# Design review of a minibinder against a GIY-YIG domain-containing protein

The starting design was a helical minibinder of 83 residues that had no reliably predicted position on its target, a GIY-YIG domain-containing protein from the Bacteroidota/Chlorobiota group. All structures and outcomes here were computed, and none was measured experimentally.

Target sequence: MFDELEKYKQKDHFFFMGEEEEIYSVCNAPRAESGVYIVYALQGGGIELVYIGSSGKVNNKGKIRHQLGGLYDEIVGLHMFAKETRKKSLGQKLKAEKIEALDVYWYVTLDSENKDIPLFVKATIMQRFYEMSGRLPRWNKEF

Starting binder sequence: QKEEEAFEQAKKRIILLGLSVLLKNPGKLSPKVIKEFRKALLKFANSKAKDDEEYKKARKRLEKIVKKDFPPYEKEFEKAFKQ

Backbone model:
Amino acid sequence: MFDELEKYKQKDHFFFMGEEEEIYSVCNAPRAESGVYIVYALQGGGIELVYIGSSGKVNNKGKIRHQLGGLYDEIVGLHMFAKETRKKSLGQKLKAEKIEALDVYWYVTLDSENKDIPLFVKATIMQRFYEMSGRLPRWNKEF
Amino acid sequence: QKEEEAFEQAKKRIILLGLSVLLKNPGKLSPKVIKEFRKALLKFANSKAKDDEEYKKARKRLEKIVKKDFPPYEKEFEKAFKQ
């Protein structure tokens, strides 16, 4: 969907279906790496991009500031939801919205080969989504 | 890279088919059968490379469940797996 993400060598995805699974048991994102992630909701036989997120920063000395737990913690910590709603289980949230599964893609954008700031990459793909659809992903309240 | 992309797209088609079957299933099947199908589908969905033992096992399990418990959909799954 986003051709610019194809260049990243360290990338993968995983599915979460709720019920008897916890997201921490299926999330394969790295704990010590920084980059972006995209959440797709599988619902009613279709796929909707519902969230674009990132983890990691670069400071004014050029140092990479990996957030503790990296991409893994950002995803498993449910930062795609508002803090007040994180207390409910992810399975309960998906059931309430009639979402059958999530397909979560992640990309390491800061490594030995690529020095792309996660927030910049996030903003770039957010802008492309806005151009294609005229809105933000429905879980990105504002940007 | 092209091979992996094609594999992932073929796998996604199977996952979408499986989810659609769960939606259309009227409730004639027992909760146990539905639960086992969901588990098999999830394991298949999160399996990796085409030559991985986990993928091969998950695919076989899913095919077996479809053949036994979801016969009307067997043809659609066979077509999807051929991709």
């Amino acid at each position: 969907m986003f051709d610019e993400l194809e260049k990243y060598k360290q990338k993968d995805h995983f599915f979460f279906m709720g019920e008897e699974e916890e997201i921490y048991s299926v999330c394969n994102a790295p704990r010590a790496e920084s980059g972006v992630y995209i959440v797709y909701a599988l619902q009613g036989g279709g796929i909707e991009l519902v969230y674009i997120g990132s983890s990691g920063k670069v400071n004014n000395k050029g140092k990479i500031r990996h957030q503790l737990g990296g991409l893994y913690d950002e995803i498993v910590g449910l930062h795609m939801f508002a803090k007040e709603t994180r207390k409910k289980s992810l399975g309960q949230k998906l059931k309430a919205e009639k979402i059958e599964a999530l397909d979560v893609y992640w990309y390491v954008t800061l490594d030995s080969e690529n020095k792309d700031i996660p927030l910049f990459v996030k903003a770039t793909i957010m802008q492309r989504f806005y151009e294609m659809s005229g809105r933000l992903p429905r879980w990105n309240k504002e940007f | 890279q092209k091979e992996e992309e094609a594999f992932e797209q073929a796998k996604k088609r199977i996952i979408l088919l499986g989810l659609s079957v769960l939606l259309k299933n009227p409730g004639k099947l027992s909760p146990k059968v539905i639960k086992e199908f969901r588990k098999a589908l999830l394991k298949f969905a999160n399996s990796k490379a085409k030559d991985d033992e986990e993928y091969k096992k998950a695919r076989k399990r899913l095919e077996k469940i479809v053949k036994k418990d979801f016969p009307p959909y067997e043809k659609e799954f066979e077509k999807a797996f051929k991709q």

## Round 1: Leu16Met, Leu23Phe, Lys35Leu and Arg38Lys

Leu16Met and Leu23Phe in binder helix 1, with Lys35Leu and Arg38Lys in helix 2, underperformed the starting design in silico. Neither design docked convincingly, so contacts could not explain the loss, and no single mutation could be blamed.

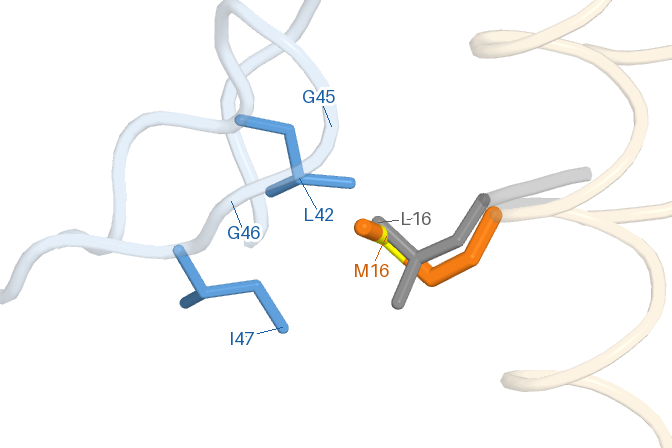
Leu16Met, with the old side chain in gray, the new one in orange, and target Leu42, Gly45, Gly46 and Ile47 in blue. These views use one predicted model apiece and draw its polar contacts as dashes; a bond that most other predictions lack is treated as absent in the text.

## Round 2: Glu8Gln, Leu23Ala, Lys35Pro and Leu42Lys

Combining Glu8Gln and Leu23Ala in helix 1 with Lys35Pro and Leu42Lys in helix 2 gave a binder that underperformed the start in silico. Its placement remained uncertain. Proline can disrupt a helix and the leucine replacements removed hydrophobic surface, but these possible causes were not separated.

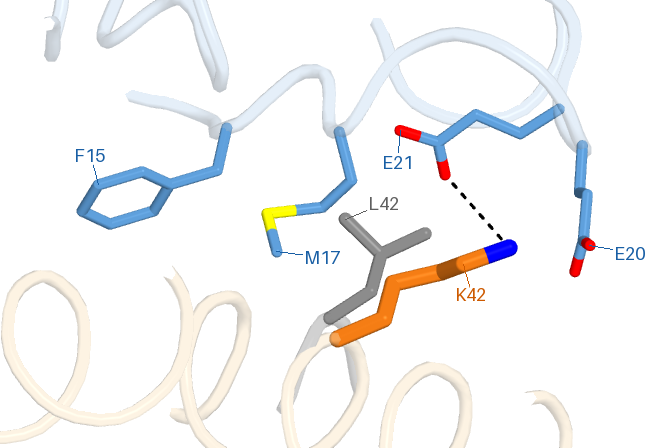
Binder mutation Leu42Lys, shown with target Phe15, Met17, Glu20 and Glu21.

## Round 3: Glu5Gln

Glu5Gln, early in helix 1, performed about as well as the starting design. The neutral amide only grazed target Glu6, and removing the negative charge brought no evident benefit. Binder Glu5 was retained.

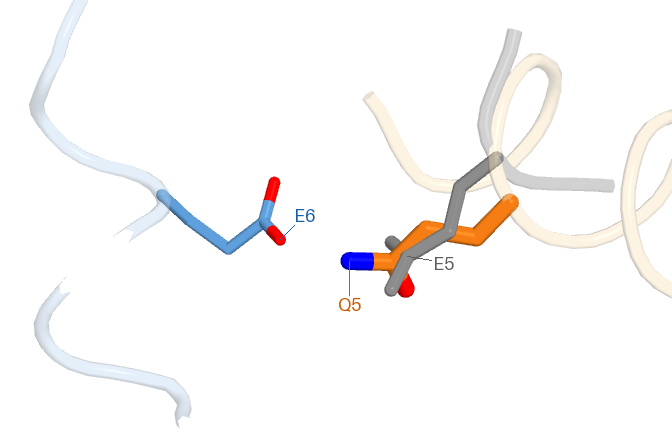
Glu5Gln on the binder, with target Glu6.

## Round 4: Leu42Asp

With Leu42Asp in helix 2, the binder underperformed the start in silico. There were no trustworthy contacts to compare before or after. Aspartate is charged and forms helices less readily than leucine, and either property may have mattered.

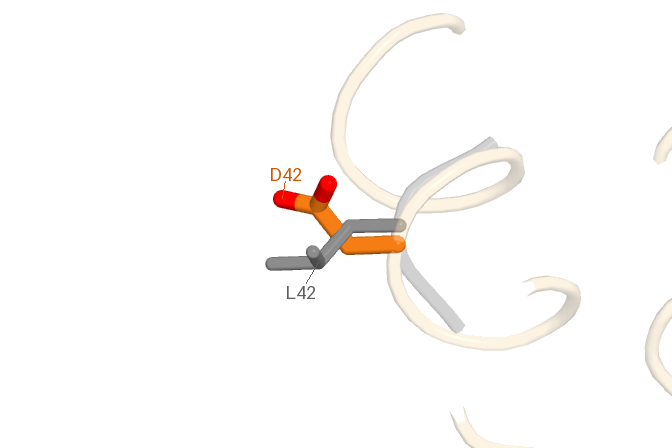
Leu42Asp, with the old binder laid onto the new pose and no target residue near enough to draw.

## Round 5: Glu5Leu

Glu5Leu left the binder roughly level with the start. The leucine found no lasting partner on the target. Since neither an amide nor a hydrocarbon helped, position 5 seemed to have little influence, and the starting design remained the best so far.

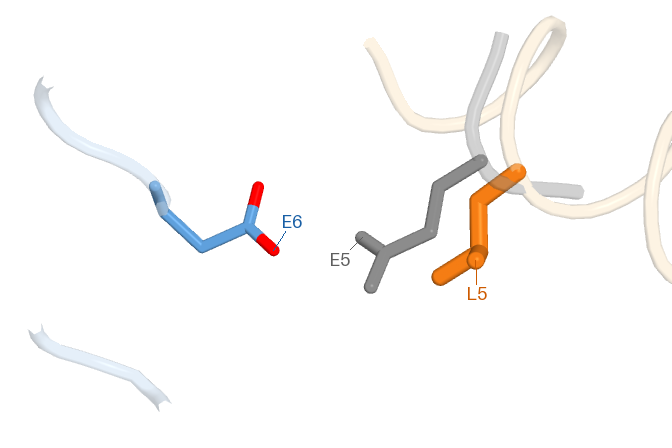
Glu5Leu on the binder, with target Glu6.

## Round 6: Lys12Leu

Lys12Leu, in helix 1, outperformed the starting design in silico by a wide margin. Whereas the lysine version had no dependable pose, binder Leu12 rested against target Phe15 and Ile47. These strand residues offer a hydrophobic surface, which leucine could probably cover without the cost of burying a charge. The mutation was carried forward.

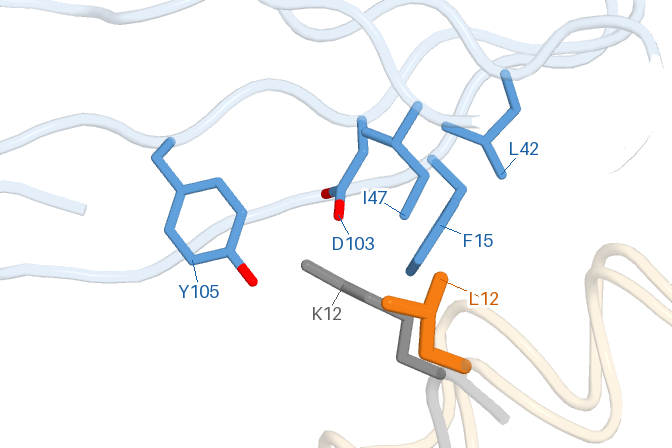
Lys12Leu, shown with target Phe15, Leu42, Ile47, Asp103 and Tyr105.

## Round 7: Leu16Met

One helical turn further along, Leu16Met roughly matched the best design so far. Binder Leu16 had lain against target Leu42, and the longer methionine kept that contact while reaching target Gly45 and Gly46. The wider footprint brought no clear predicted gain, so leucine stayed.

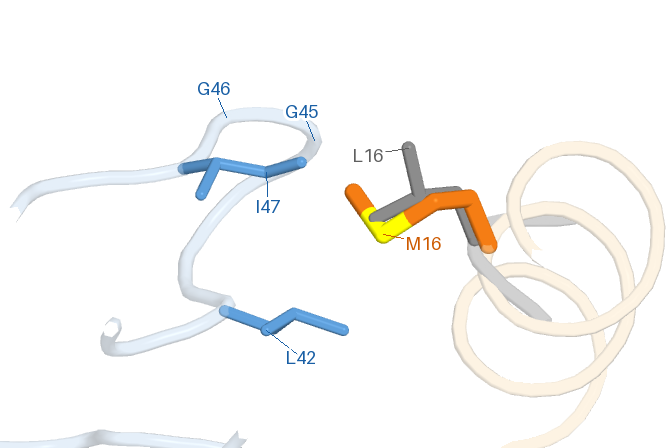
Leu16Met, shown with target Leu42, Gly45, Gly46 and Ile47.

## Round 8: Arg38Leu

Arg38Leu, in helix 2, severely underperformed the best design so far in silico. Binder Arg38 had leaned on target Glu19, and with leucine the binder could no longer be placed reliably. A long, positive side chain plausibly suited this acidic target loop much better than a hydrocarbon did.

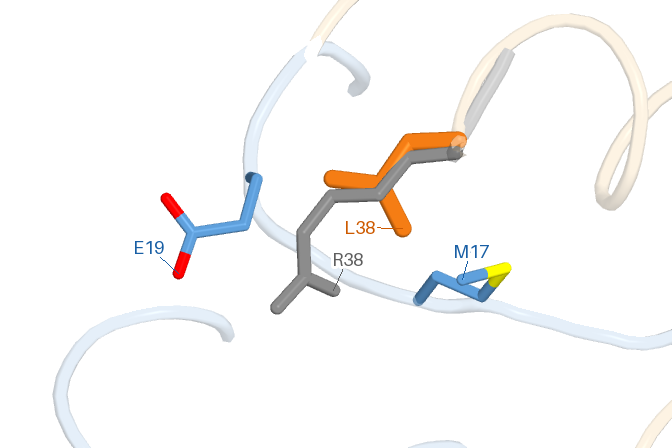
The Arg38Leu variant laid onto the earlier design's pose, with target Met17 and Glu19.

## Round 9: Leu19Tyr

The helix 1 mutation Leu19Tyr underperformed the best design so far in silico, and the drop was large. Binder Leu19 had nestled against target Leu42 and Glu100, whereas the tyrosine variant lacked a credible pose. The rigid phenol ring may have been too bulky for that space.

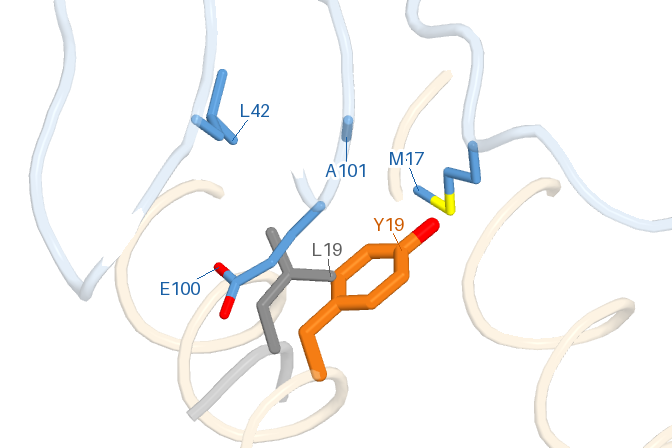
Leu19Tyr, shown with target Met17, Leu42, Glu100 and Ala101.

## Round 10: Leu12Phe

Leu12Phe underperformed the best design so far in silico. Phenylalanine kept leucine's contacts with target Phe15 and Ile47 and added target Leu42, while binder Glu8 stopped packing against target His13. The larger ring may have altered how helix 1 sat, offsetting any value in its extra reach.

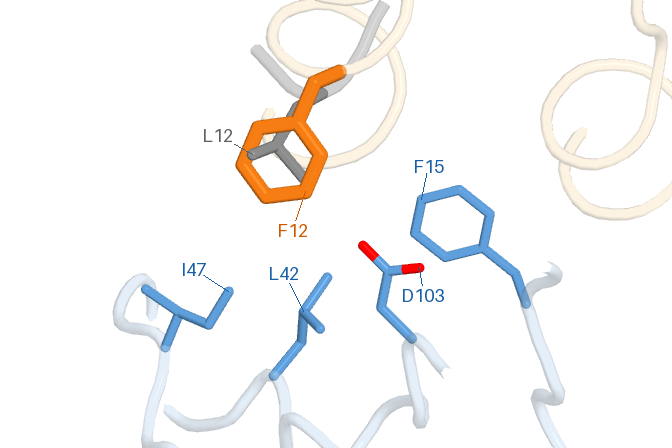
Leu12Phe, shown with target Phe15, Leu42, Ile47 and Asp103.

## Round 11: Lys48Phe

In a binder loop, Lys48Phe produced a variant that underperformed the best design so far in silico. Lys48 had formed a salt bridge with target Asp12 and a hydrogen bond to the backbone of target His13. A phenylalanine side chain can make neither, and it gained no persistent contact in exchange. Losing this polar anchor probably explained the decline.

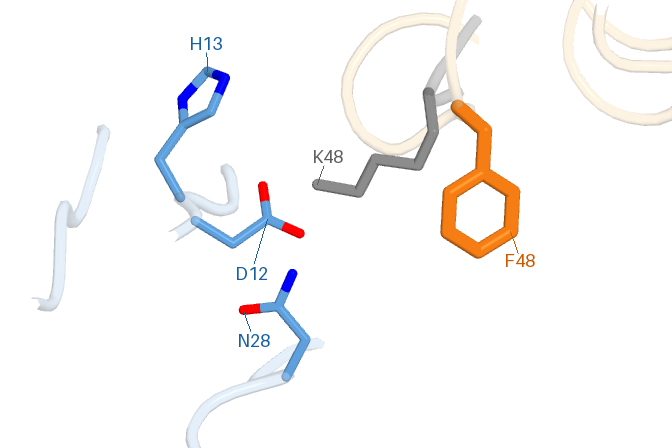
Lys48Phe, shown with target Asp12, His13 and Asn28.

## Round 12: Leu12Met

Leu12Met came out about even with the best design so far and was not adopted. Like leucine, methionine covered target Phe15 and Ile47. Binder Glu8 lost its hydrogen bond and packing with target His13, but binder Glu5 no longer sat near the like-charged target Glu6, so the effects may have balanced. This also suggested that the lost His13 packing did not by itself explain the phenylalanine result.

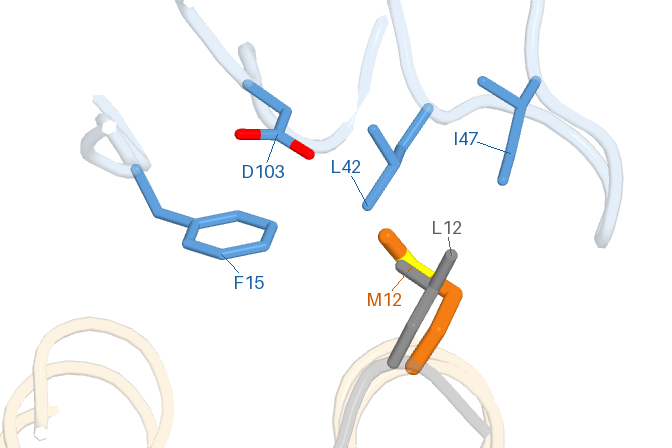
Leu12Met, shown with target Phe15, Leu42, Ile47 and Asp103.

## Round 13: Leu12Ile

With Leu12Ile, the binder underperformed the best design so far in silico. Leucine's packing gave way to glancing contact with target Phe15, Ile47, Asp103 and Tyr105. Isoleucine is the same size but branches next to the backbone, which likely kept it from filling the site as leucine and methionine did.

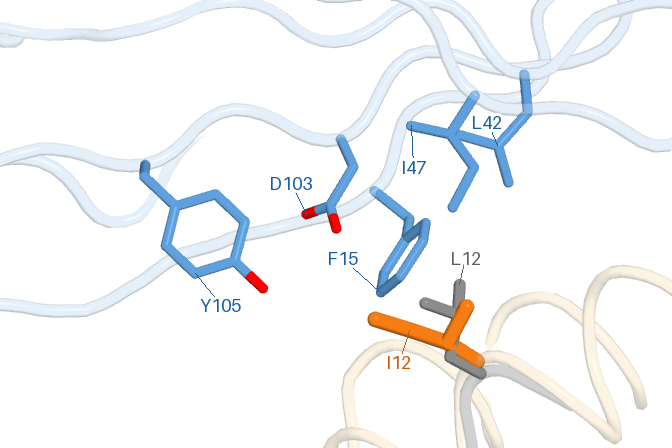
Leu12Ile, shown with target Phe15, Leu42, Ile47, Asp103 and Tyr105.

## Round 14: Leu23Arg

Leu23Arg, late in helix 1, far outperformed the best design so far in silico. Leucine had only brushed target Glu100. Arginine formed a salt bridge with that residue and lay against target Gly44, apparently supplying both the reach and the charge to suit this spot. Arg23 was carried forward alongside Leu12.

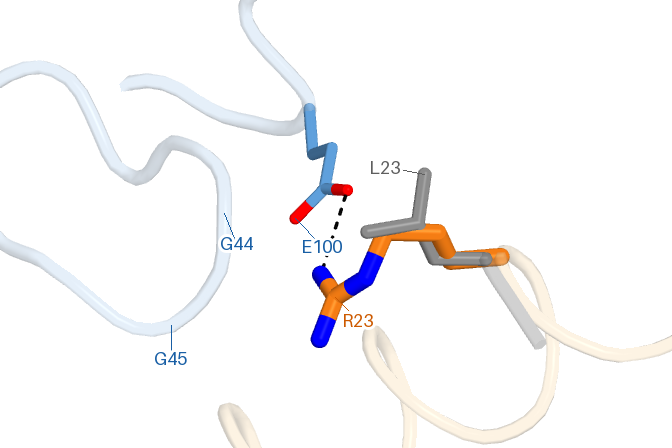
Leu23Arg, shown with target Gly44, Gly45 and Glu100.

## Round 15: Leu17Phe

Leu17Phe, in helix 1, underperformed the best design so far in silico. Neither side chain engaged the target consistently, and elsewhere binder Leu42 gained packing against target Phe16. The contacts did not account for the loss.

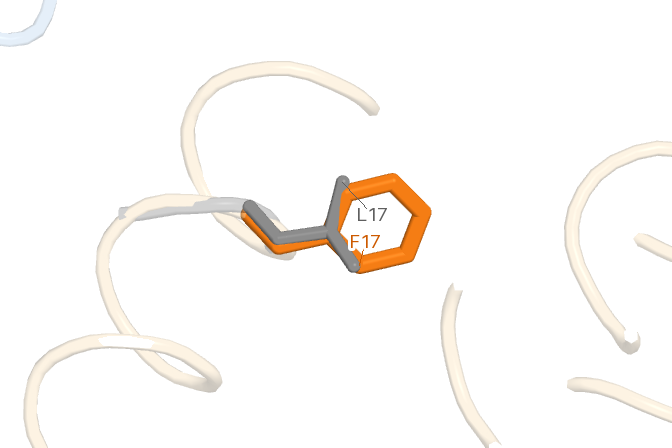
Leu17Phe, with no target residue close enough to be drawn.

## Round 16: Arg23Glu, Lys24Ala, Ser47Thr and Ala80Leu

Together, Arg23Glu and Lys24Ala in helix 1, Ser47Thr in a loop and Ala80Leu in helix 4 heavily underperformed the best design so far in silico. At binder position 23, the salt bridge to target Glu100 and the contact with target Gly44 disappeared, leaving one carboxylate near another. The other positions had no regular contact with the target in either design. Charge reversal was therefore the likeliest cause, although it was not tested alone.

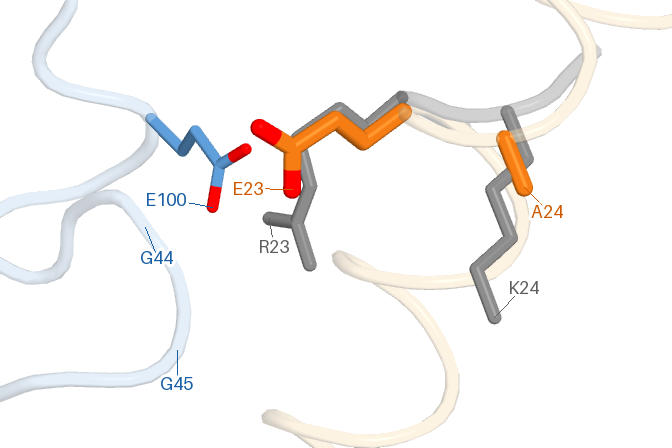
Arg23Glu and Lys24Ala, shown with target Gly44, Gly45 and Glu100.

## Round 17: Ile15Val, Leu16Met, Pro26Glu and Phe37Ala

Ile15Val and Leu16Met in helix 1, Pro26Glu in a loop and Phe37Ala in helix 2 jointly outperformed the best design so far in silico, and all were kept. Binder Val15 preserved isoleucine's contact with target Phe15, while Met16 extended beyond target Leu42 to Gly45, Gly46 and Ile47. Binder positions 26 and 37 had no stable target partner before or after. No single mutation could take the credit, particularly as Leu16Met alone had been neutral in an earlier design.

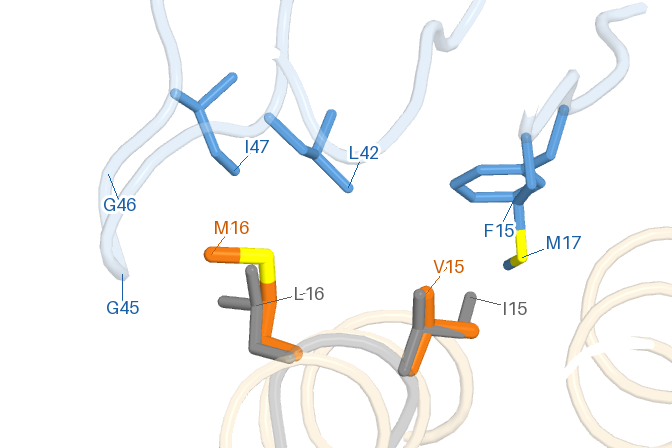
Leu16Met and Ile15Val, shown with target Phe15, Met17, Leu42, Gly45, Gly46 and Ile47.

## The resulting design

The best design overall carried Lys12Leu, Ile15Val, Leu16Met, Leu23Arg, Pro26Glu and Phe37Ala. It greatly outperformed the start in silico, and its interface was predicted with confidence.

Final binder sequence: QKEEEAFEQAKLRIVMLGLSVLRKNEGKLSPKVIKEARKALLKFANSKAKDDEEYKKARKRLEKIVKKDFPPYEKEFEKAFKQ

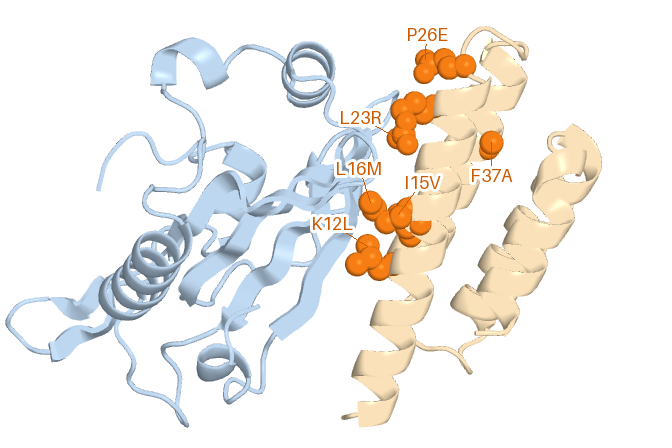
The whole final complex, with the target in pale blue, the binder in pale orange and side chains that differ from the start as orange spheres.

## What this target wants from a binder

The predictions favored a hydrophobic center over target Phe15, Met17, Leu42 and Ile47. Binder helix 1 supplied Leu12, Val15, Met16 and Leu19, and helix 2 added Leu41, Leu42 and Ala45. Shape appeared to matter as well as hydrophobicity: position 12 did best with leucine or methionine, position 16 accepted either, and position 19 strongly preferred leucine to tyrosine.

Around that center, the predictions favored long, positive side chains facing the target's acidic residues. In the final model, binder Arg23, Arg38 and Lys48 formed salt bridges with target Glu100, Glu19 and Asp12, respectively. Binder Glu8 hydrogen-bonded to target His13, and binder Asn46 to the backbone of target Phe15, though neither was tested in isolation.

The computed outcomes argued against lysine, phenylalanine or isoleucine at binder position 12, tyrosine at 19, and hydrophobic replacements for the basic residues at 23, 38 and 48. Glutamate at 23 was probably harmful too. Phenylalanine at 17 and aspartate at 42 were also disfavored, for less certain reasons.